# Shaping a minibinder for a kinase-like protein

A histidine, able both to stack against rings and to form hydrogen bonds, marks the binding site on this target, a kinase-like protein from Atheliaceae. The site also holds two adjacent phenylalanines and an acidic loop. All structures and binding outcomes here are computed, not measured.

Target: MSQYSPSCQGYMQTIDIGTTRPQIIDDELVCLEEADEHYCAYGDVAQIWKRQMKSTGRMVAVKGFRMVTTEGVKDINKKFEAAILKLVEEWQSLDHQNIMPCLGLTRDYGLIASLVMPMCPDGTINEYVKEHPNANKLALLSQVAGGVAYLHSRGVVHGKICGRNIVIAPNGRPLITDTGLTQVIQAQEGIFPWRLPSESVRWMAPELFFADVDDACTTSSDVWALAMTVLEVVSGEMPYHPRRQVHATGLAIMDGILPQRPDNGSVSDELWDALHVMWTQDPDVRPHAPFVQWQLDVLRHDMEHPLYKL

Starting binder: MTKEQRELKKMMDEYKDELESEDFDPEAFDTEAFKNFLRAIFKHANPGLTARQIDRRIEIIMGL

Structure prediction before any mutation:
């Protein structure tokens, strides 16, 4: 019982991420339930399996990658594994209460190395707030902004801040996951779908469309994506809802058009004003993540006051 | 505004209207003409973009 039931605070403390070398986790992961033999979540390039550490009894998530082709797998696996080992090394150097720790990688789950991280059964922030309608969304998002501020203080650009990349730990803390992973996947031409997911444009800062270099994400573009994520989580809809067409959304962004304010009352006047500051078109003037964290923290306290809800 | 800017703005508005129409037909949509329009937009907005950079931005917009 106590071996695999960590408290919200203890869950993160029982994972040894203090080493600078990536941990290879082979022959360690077991599947306890027949239903868990299949992946429990999937995305554009990856699938998630639920497993248990044989040595500790702790539950982990295994992120396996979908390949575009299996030709030349040995050489491709070597190149990808080297890139993933470097990513895990960099990821493990991060230490913040709102950043998902990386436990290591495993070769047990297919032809390409898989990432191993703590299991967060409450799912993404979007799934969590849907299942917990009384959750203080701005308190969660203030913590996310704190995680982004930490990444930026370390010189790290996330590059794909969105609700799907924020999961809720058992202690109720939001964790930013996949730090640096998008850049690694995009560098592996010929292995993965190298295009972004069709809806990813909705979080994209307008300056990135016209940048002179590929992979032009910056701390300023992370702030833009963070603001889109605030709108996403608070409203329950993707940015630019109700626009259904990705092409039209891309044109709107290039034309300087911002999302429409939700008409369901989910976004207060104060939050809407704050979002417009975060959506400053000039990235050199756009506020930094610590300012976003402060704004959301102020607004979450206001929403807890009875008069604010009137 | 230049004549080119006015023509690109007009085409932008026409494409936004077409794509947002409730009766939009993806099977009848001229994808290649739309891609060529996007090339013109990107070249006009940043003449420093290479053809490869433009194609990558088009792929993002097209969801490819």
């Amino acid at each position: 019982m106590s071996q695999y039931s960590p408290s919200c605070q203890g869950y993160m403390q029982t994972i040894d991420i203090g080493t600078t070398r990536p941990q290879i986790i082979d022959d360690e992961l077991v599947c306890l339930e027949e239903a868990d033999e299949h992946y429990c979540a999937y995305g554009d390039v990856a699938q998630i399996w639920k497993r248990q550490m044989k040595s500790t009894g702790r539950m982990v998530a295994v992120k396996g990658f979908r390949m575009v082709t299996t030709e030349g797998v040995k050489d491709i696996n070597k190149k990808f594994e080297a890139a993933i080992l470097k990513l895990v090394e960099e990821w493990q150097s991060l230490d913040h209460q709102n950043i998902m720790p990386c436990l290591g990688l495993t070769r047990d789950y297919g032809l390409i190395a898989s990432l191993v991280m703590p299991m967060c059964p409450d799912g993404t922030i979007n799934e969590y707030v849907k299942e917990h309608p009384n959750a203080n969304k701005l308190a969660l998002l203030s913590q996310v902004a704190g995680g982004v501020a930490y990444l930026h203080s370390r010189g790290v650009v996330h590059g794909k801040i969105c609700g799907r990349n924020i999961v809720i730990a058992p202690n109720g803390r939001p964790l930013i996951t996949d730090t640096g992973l998008t850049q690694v996947i995009q560098a592996q031409e010929g292995i993965f779908p190298w295009r972004l997911p069709s809806e990813s444009v909705r979080w994209m800062a307008p300056e990135l469309f016209f940048a002179d270099v590929d992979d032009a994400c910056t701390t300023s573009s992370d702030v833009w994506a963070l603001a889109m994520t605030v709108l996403e989580v608070v409203s329950g809809e993707m940015p630019y809802h109700p626009r259904r067409q990705v092409h039209a959304t891309g044109l709107a962004i290039m034309d300087g058009i911002l999302p429409q304010r939700p008409d369901n009352g989910s976004v207060s006047d104060e939050l809407w004003d704050a979002l417009h500051v975060m959506w400053t078109q000039d990235p050199d003037v756009r506020p930094h993540a610590p300012f976003v964290q402060w704004q959301l923290d102020v607004l979450r306290h206001d929403m807890e006051h009875p008069l604010y809800k009137l | 505004m230049t004549k080119e800017q006015r023509e690109l703005k007009k085409m932008m508005d026409e494409y936004k209207d077409e794509l947002e129409s409730e009766d939009f037909d993806p099977e009848a949509f001229d994808t290649e003409a739309f891609k060529n329009f996007l090339r013109a937009i990107f070249k006009h907005a940043n003449p420093g973009l290479t053809a490869r950079q433009i194609d990558r931005r088009i792929e993002i917009i097209m969801g490819l």

The binder has three helices and 64 residues; all higher residue numbers belong to the target. Each round alters the running best, initially the starting binder, and is compared with it.

## Round 1

Q: Phe34, in binder helix 2, rests against target His247 and Leu251; Glu59, in helix 3, grazes Trp194. What follows from changing phenylalanine 34 to leucine and glutamate 59 to arginine?

A: Predicted binding is weaker, and the binder cannot be placed reliably. Losing the ring beside His247 may matter, though either substitution could be responsible.

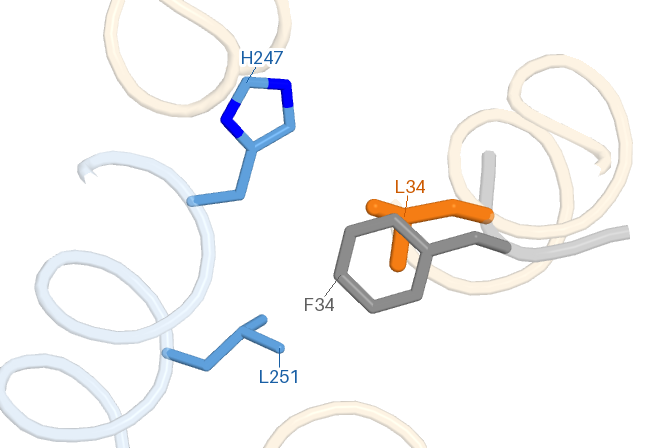
Phenylalanine 34 to leucine, with the old side chain gray, the new one orange, and target His247 and Leu251 blue. In every panel, a dashed line is a polar contact in that particular model; some don't hold up in repeat predictions, and the text doesn't count them.

## Round 2

Q: In helix 2, Phe37 brushes Leu251, while Phe42 lies against Phe209, Phe210 and Met254. How do phenylalanine 37 to leucine and phenylalanine 42 to lysine fare?

A: Predicted affinity falls. No dependable structure emerges, but a charged lysine plausibly suits this oily patch poorly.

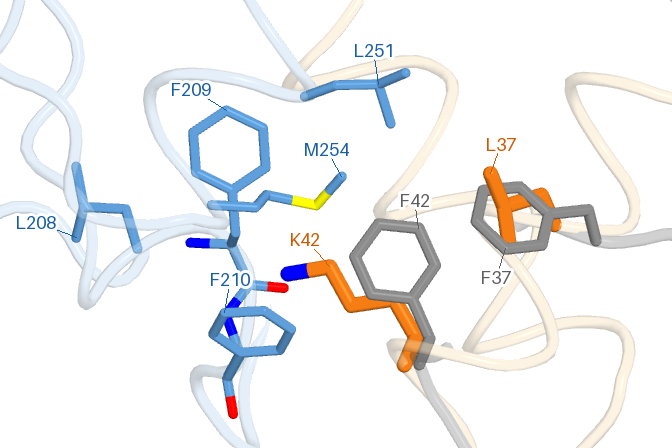
Phenylalanine 42 to lysine and phenylalanine 37 to leucine, overlaid on the earlier pose near Phe209, Phe210 and Leu251.

## Round 3

Q: Loop residue Asn46 hydrogen-bonds to Asp212 and the Phe210 backbone. What if asparagine 46 to isoleucine accompanies phenylalanine 42 to lysine?

A: This variant is expected to be a weaker binder, and its placement is uncertain. Isoleucine's side chain cannot hydrogen-bond, and the lysine remains a suspect.

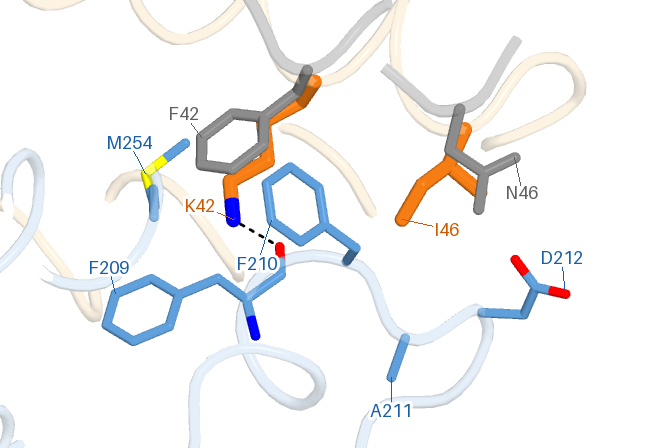
Asparagine 46 to isoleucine and phenylalanine 42 to lysine beside Phe209, Phe210 and Asp212.

## Round 4

Q: Lys9, in helix 1, pairs with Asp255. In helix 3, Arg56 skims Gln186 and Asp214, while Arg57 hydrogen-bonds to the backbone of Phe209 and Ala211 and pairs with Asp214. What comes of lysine 9 to glycine, arginine 56 to lysine and arginine 57 to leucine?

A: By the model, binding is less likely. The new contacts are unresolved, but removing salt bridges and backbone bonds could explain it, as could glycine loosening the helix.

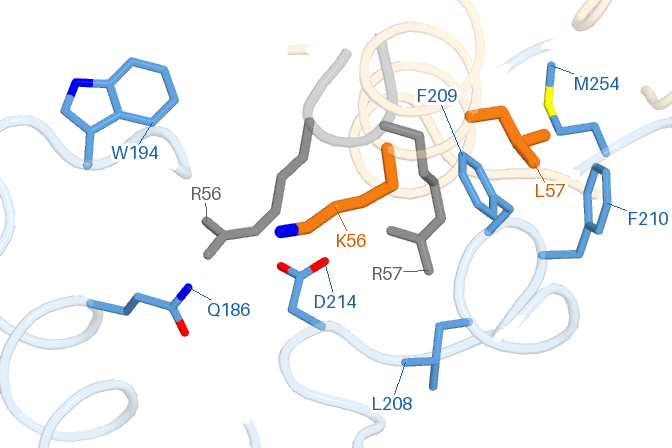
Arginine 57 to leucine and arginine 56 to lysine, overlaid on the earlier pose near Gln186, Phe209 and Asp214.

## Round 5

Q: Loop residue Gly48 has no consistent partner, and Ile61, in helix 3, meets Phe209. What about glycine 48 to lysine with isoleucine 61 to valine?

A: Predicted binding is stronger, making this the running best. Lys48 lies against Asp212, and Val61 still reaches Phe209. Positive charge beside the acidic loop may help, although neither substitution is tested alone.

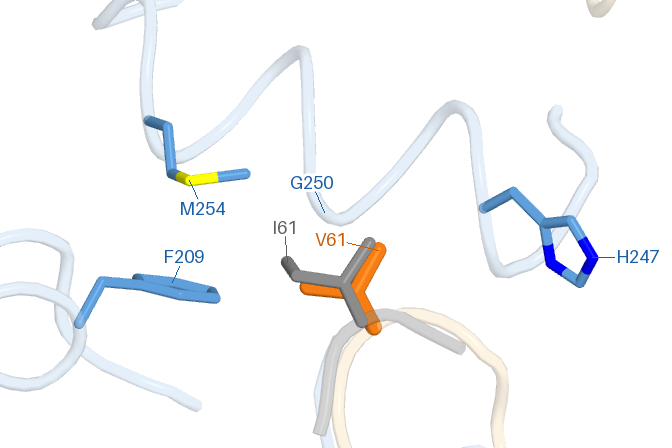
Isoleucine 61 to valine beside Phe209, His247 and Met254.

## Round 6

Q: Phe34 touches His247 and Leu251, and Arg57 now bonds to the backbone of Phe209, Ala211 and Val213. How do phenylalanine 34 to tyrosine and arginine 57 to aspartate fare?

A: Predicted affinity falls sharply, leaving no trustworthy arrangement. Aspartate cannot donate arginine's hydrogen bonds and may repel the acidic loop; tyrosine's hydroxyl could also fit badly.

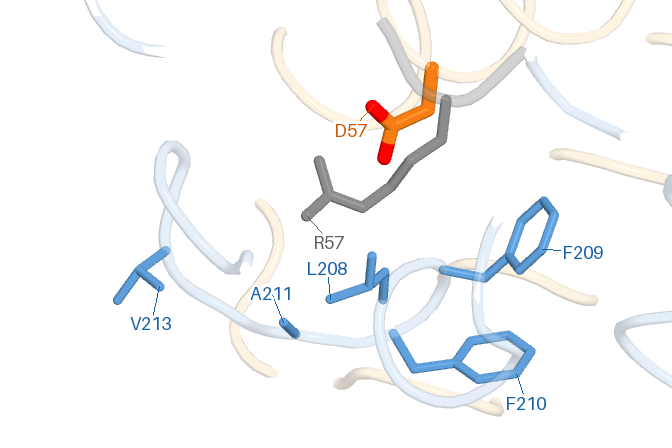
Arginine 57 to aspartate, overlaid on the earlier pose near Phe209, Ala211 and Val213.

## Round 7

Q: Glu20, in helix 1, contacts Ala248; Ala45, in helix 2, joins Phe42 against Phe210. What follows from glutamate 20 to glutamine, phenylalanine 42 to tyrosine and alanine 45 to tyrosine?

A: A much weaker binder is expected. Its position is unclear, but two tyrosines might crowd the hydrophobic patch.

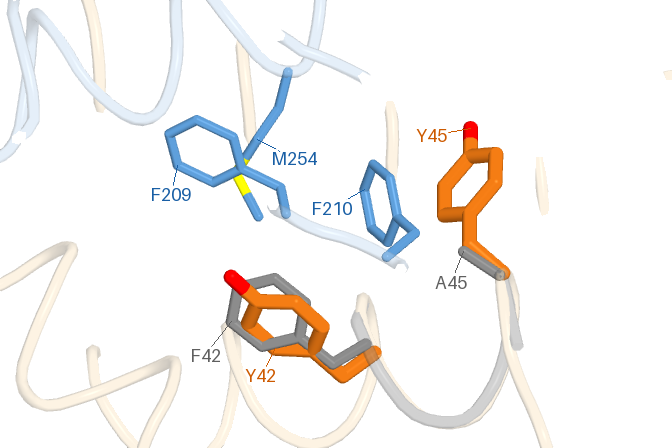
Phenylalanine 42 to tyrosine and alanine 45 to tyrosine beside Phe209, Phe210 and Met254.

## Round 8

Q: Phe42 covers the phenylalanine pair, Arg52 in helix 3 forms salt bridges with Glu189 and Asp214, and Arg56 grazes Gln186. What about phenylalanine 42 to valine, arginine 52 to tyrosine and arginine 56 to leucine?

A: The model finds binding far less likely and settles on no clear complex. Valine may underfill the patch, while losing both arginines probably reduces attraction to the target's acids.

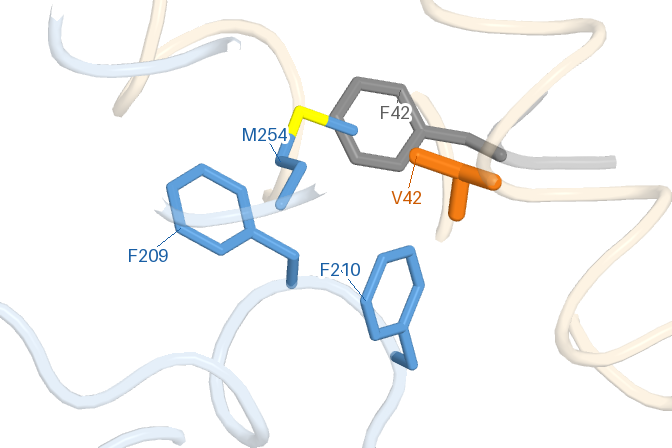
Phenylalanine 42 to valine beside Phe209, Phe210 and Met254.

## Round 9

Q: With Phe34 against His247 and Leu251, what does phenylalanine 34 to isoleucine do alone?

A: Predicted binding is far weaker, with no reliable geometry. Since isoleucine is also hydrophobic, the ring's shape and reach probably matter, consistent with the leucine variant in round 1.

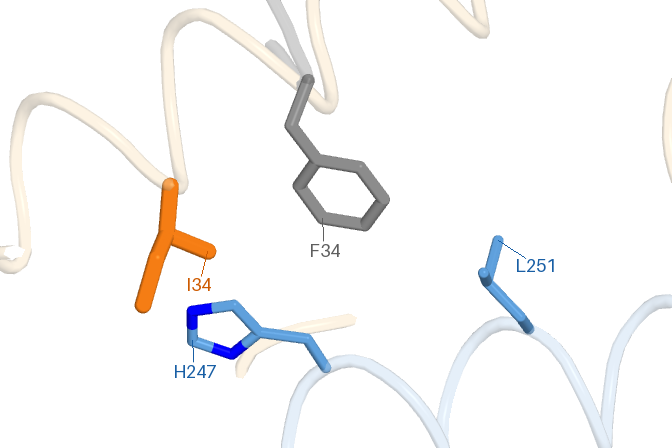
Phenylalanine 34 to isoleucine, overlaid on the earlier pose near His247 and Leu251.

## Round 10

Q: Lys16, in helix 1, leans on Leu251 and forms a salt bridge with Asp255. How does lysine 16 to methionine fare?

A: Predicted affinity rises, and the substitution is kept. Met16 contacts Leu251 and Ala252, while the Ser21 backbone gains a hydrogen bond to Arg244. Nonpolar packing here seems to outweigh the lost salt bridge.

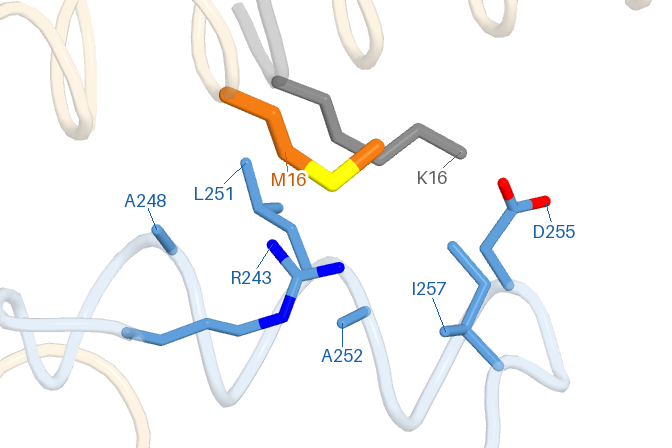
Lysine 16 to methionine beside Leu251, Ala252 and Asp255.

## Round 11

Q: Ile41, in helix 2, just reaches Phe210 and Met254; Phe42 covers both and Phe209; Arg56 skims Gln186, Glu189 and Asp214. What comes of isoleucine 41 to phenylalanine, phenylalanine 42 to leucine and arginine 56 to methionine?

A: The result is expected to be a stronger binder, and all three carry forward. Phe41 settles against Phe210 and Met254, Leu42 retains Phe209 and Phe210, and Met56 has no lasting contact. Positions 41 and 42 appear to share the patch, so 42 need not be aromatic in this combination.

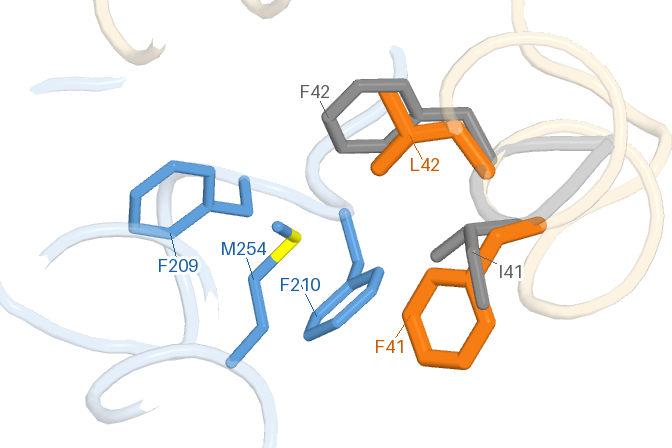
Phenylalanine 42 to leucine and isoleucine 41 to phenylalanine beside Phe209, Phe210 and Met254.

## Round 12

Q: Leu19, in helix 1, meets His247 and Ala248. Among loop residues, Phe24 contacts Gln245, and Leu64 brushes Arg195 and Leu196. What about leucine 19 to isoleucine, phenylalanine 24 to tyrosine and leucine 64 to tryptophan?

A: Binding is more likely, by the model, giving a new running best. Ile19 adds Gln245, Tyr24 touches and hydrogen-bonds to His247, and binder Phe29 also reaches that histidine. Trp64 only grazes Arg195, so enclosing His247 seems the likelier explanation.

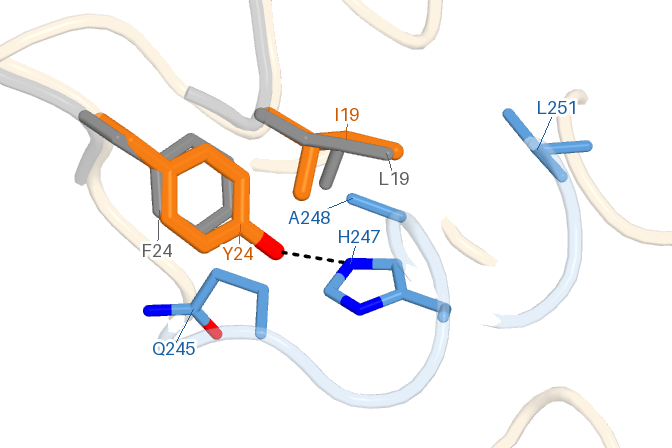
Leucine 19 to isoleucine and phenylalanine 24 to tyrosine beside Gln245, His247 and Ala248.

## Round 13

Q: Loop residue Asp23 makes no sustained target contact. What does aspartate 23 to glutamate do?

A: Predicted binding is about the same, and the running best stands. Glu23 also finds no partner, which probably explains why the extra length matters little.

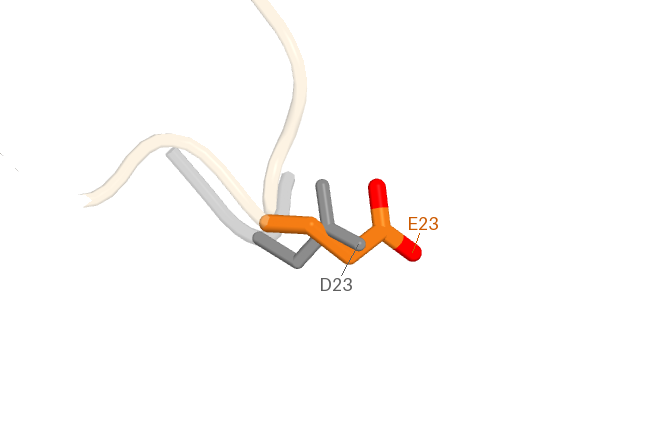
Aspartate 23 to glutamate, with no target residue close enough to draw.

## Round 14

Q: Tyr15, in helix 1, lightly touches Leu251. How does tyrosine 15 to arginine fare?

A: Predicted affinity falls steeply. Arg15 still brushes Leu251, but Tyr24 loses its packing against His247, and binder Leu49 against Phe210. The direct contact does not explain this; Tyr15 may support the binder's own fold.

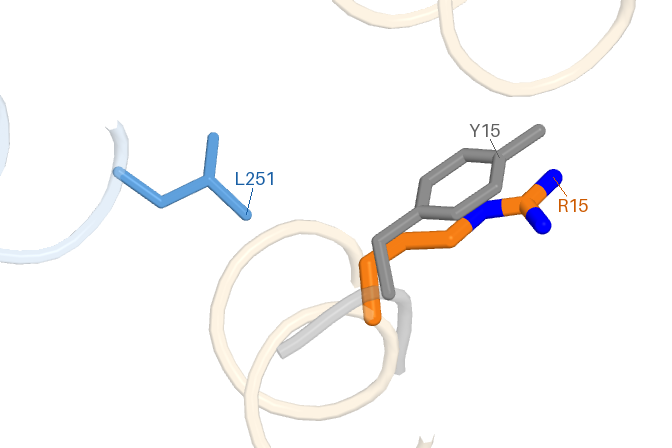
Tyrosine 15 to arginine beside Leu251.

## Round 15

Q: Met16 now contacts Leu251, Ala252 and Ile257. Loop residues Lys48 and Leu49 meet Asp212, with Leu49 also on Phe210. What follows from methionine 16 to phenylalanine, lysine 48 to methionine and leucine 49 to isoleucine?

A: Much weaker binding is predicted, without a credible placement. A rigid ring may not fit where flexible methionine does, or the loop may miss its charge or shape.

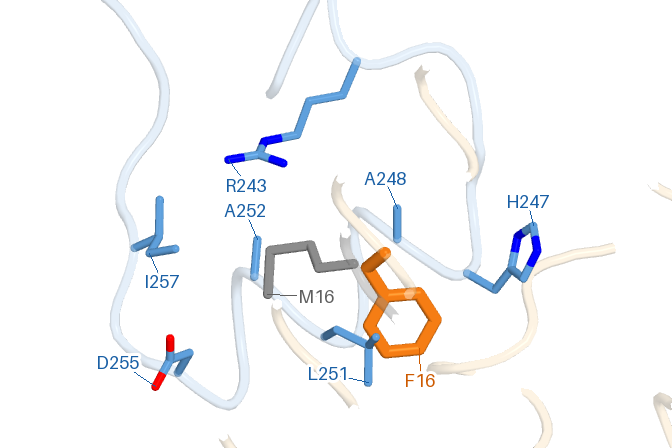
Methionine 16 to phenylalanine, overlaid on the earlier pose near Leu251, Ala252 and Ile257.

## What the target wants

The round 12 design is best overall, with far stronger predicted binding than the start. It combines the substitutions from rounds 5, 10, 11 and 12.

Final binder: MTKEQRELKKMMDEYMDEIESEDYDPEAFDTEAFKNFLRAFLKHANPKLTARQIDMRIEIVMGW

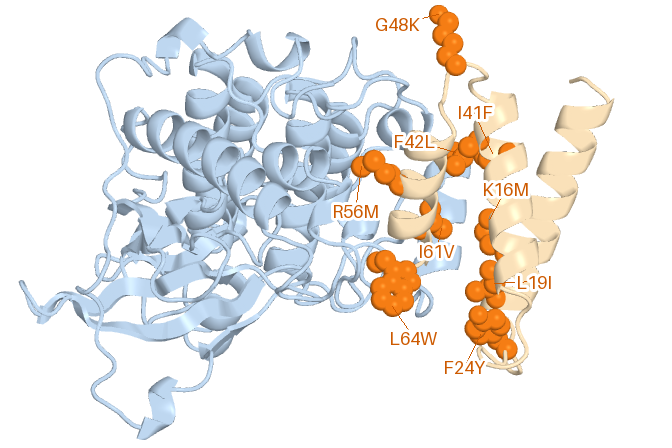
The final complex, with the target pale blue, the binder pale orange and side chains changed from the start as orange spheres.

Around target His247 and Leu251, the predictions favor phenylalanine at 34, flexible nonpolar methionine at 16 and, as tested together, isoleucine at 19 with a hydrogen-bonding tyrosine at 24. Over Phe209, Phe210 and Met254, they favor hydrophobic cover from Phe41 and Leu42, with small Ala45 and Val61 alongside. Along the acidic loop, they favor positive or hydrogen-bonding side chains: Asn46, Lys48, Arg52 and Arg57.

The clearest things to avoid are isoleucine at 34 and arginine at 15, each tested alone. Combined substitutions also argue, less firmly, against charged, polar or small residues at 42 and against removing the arginines at 52 and 57.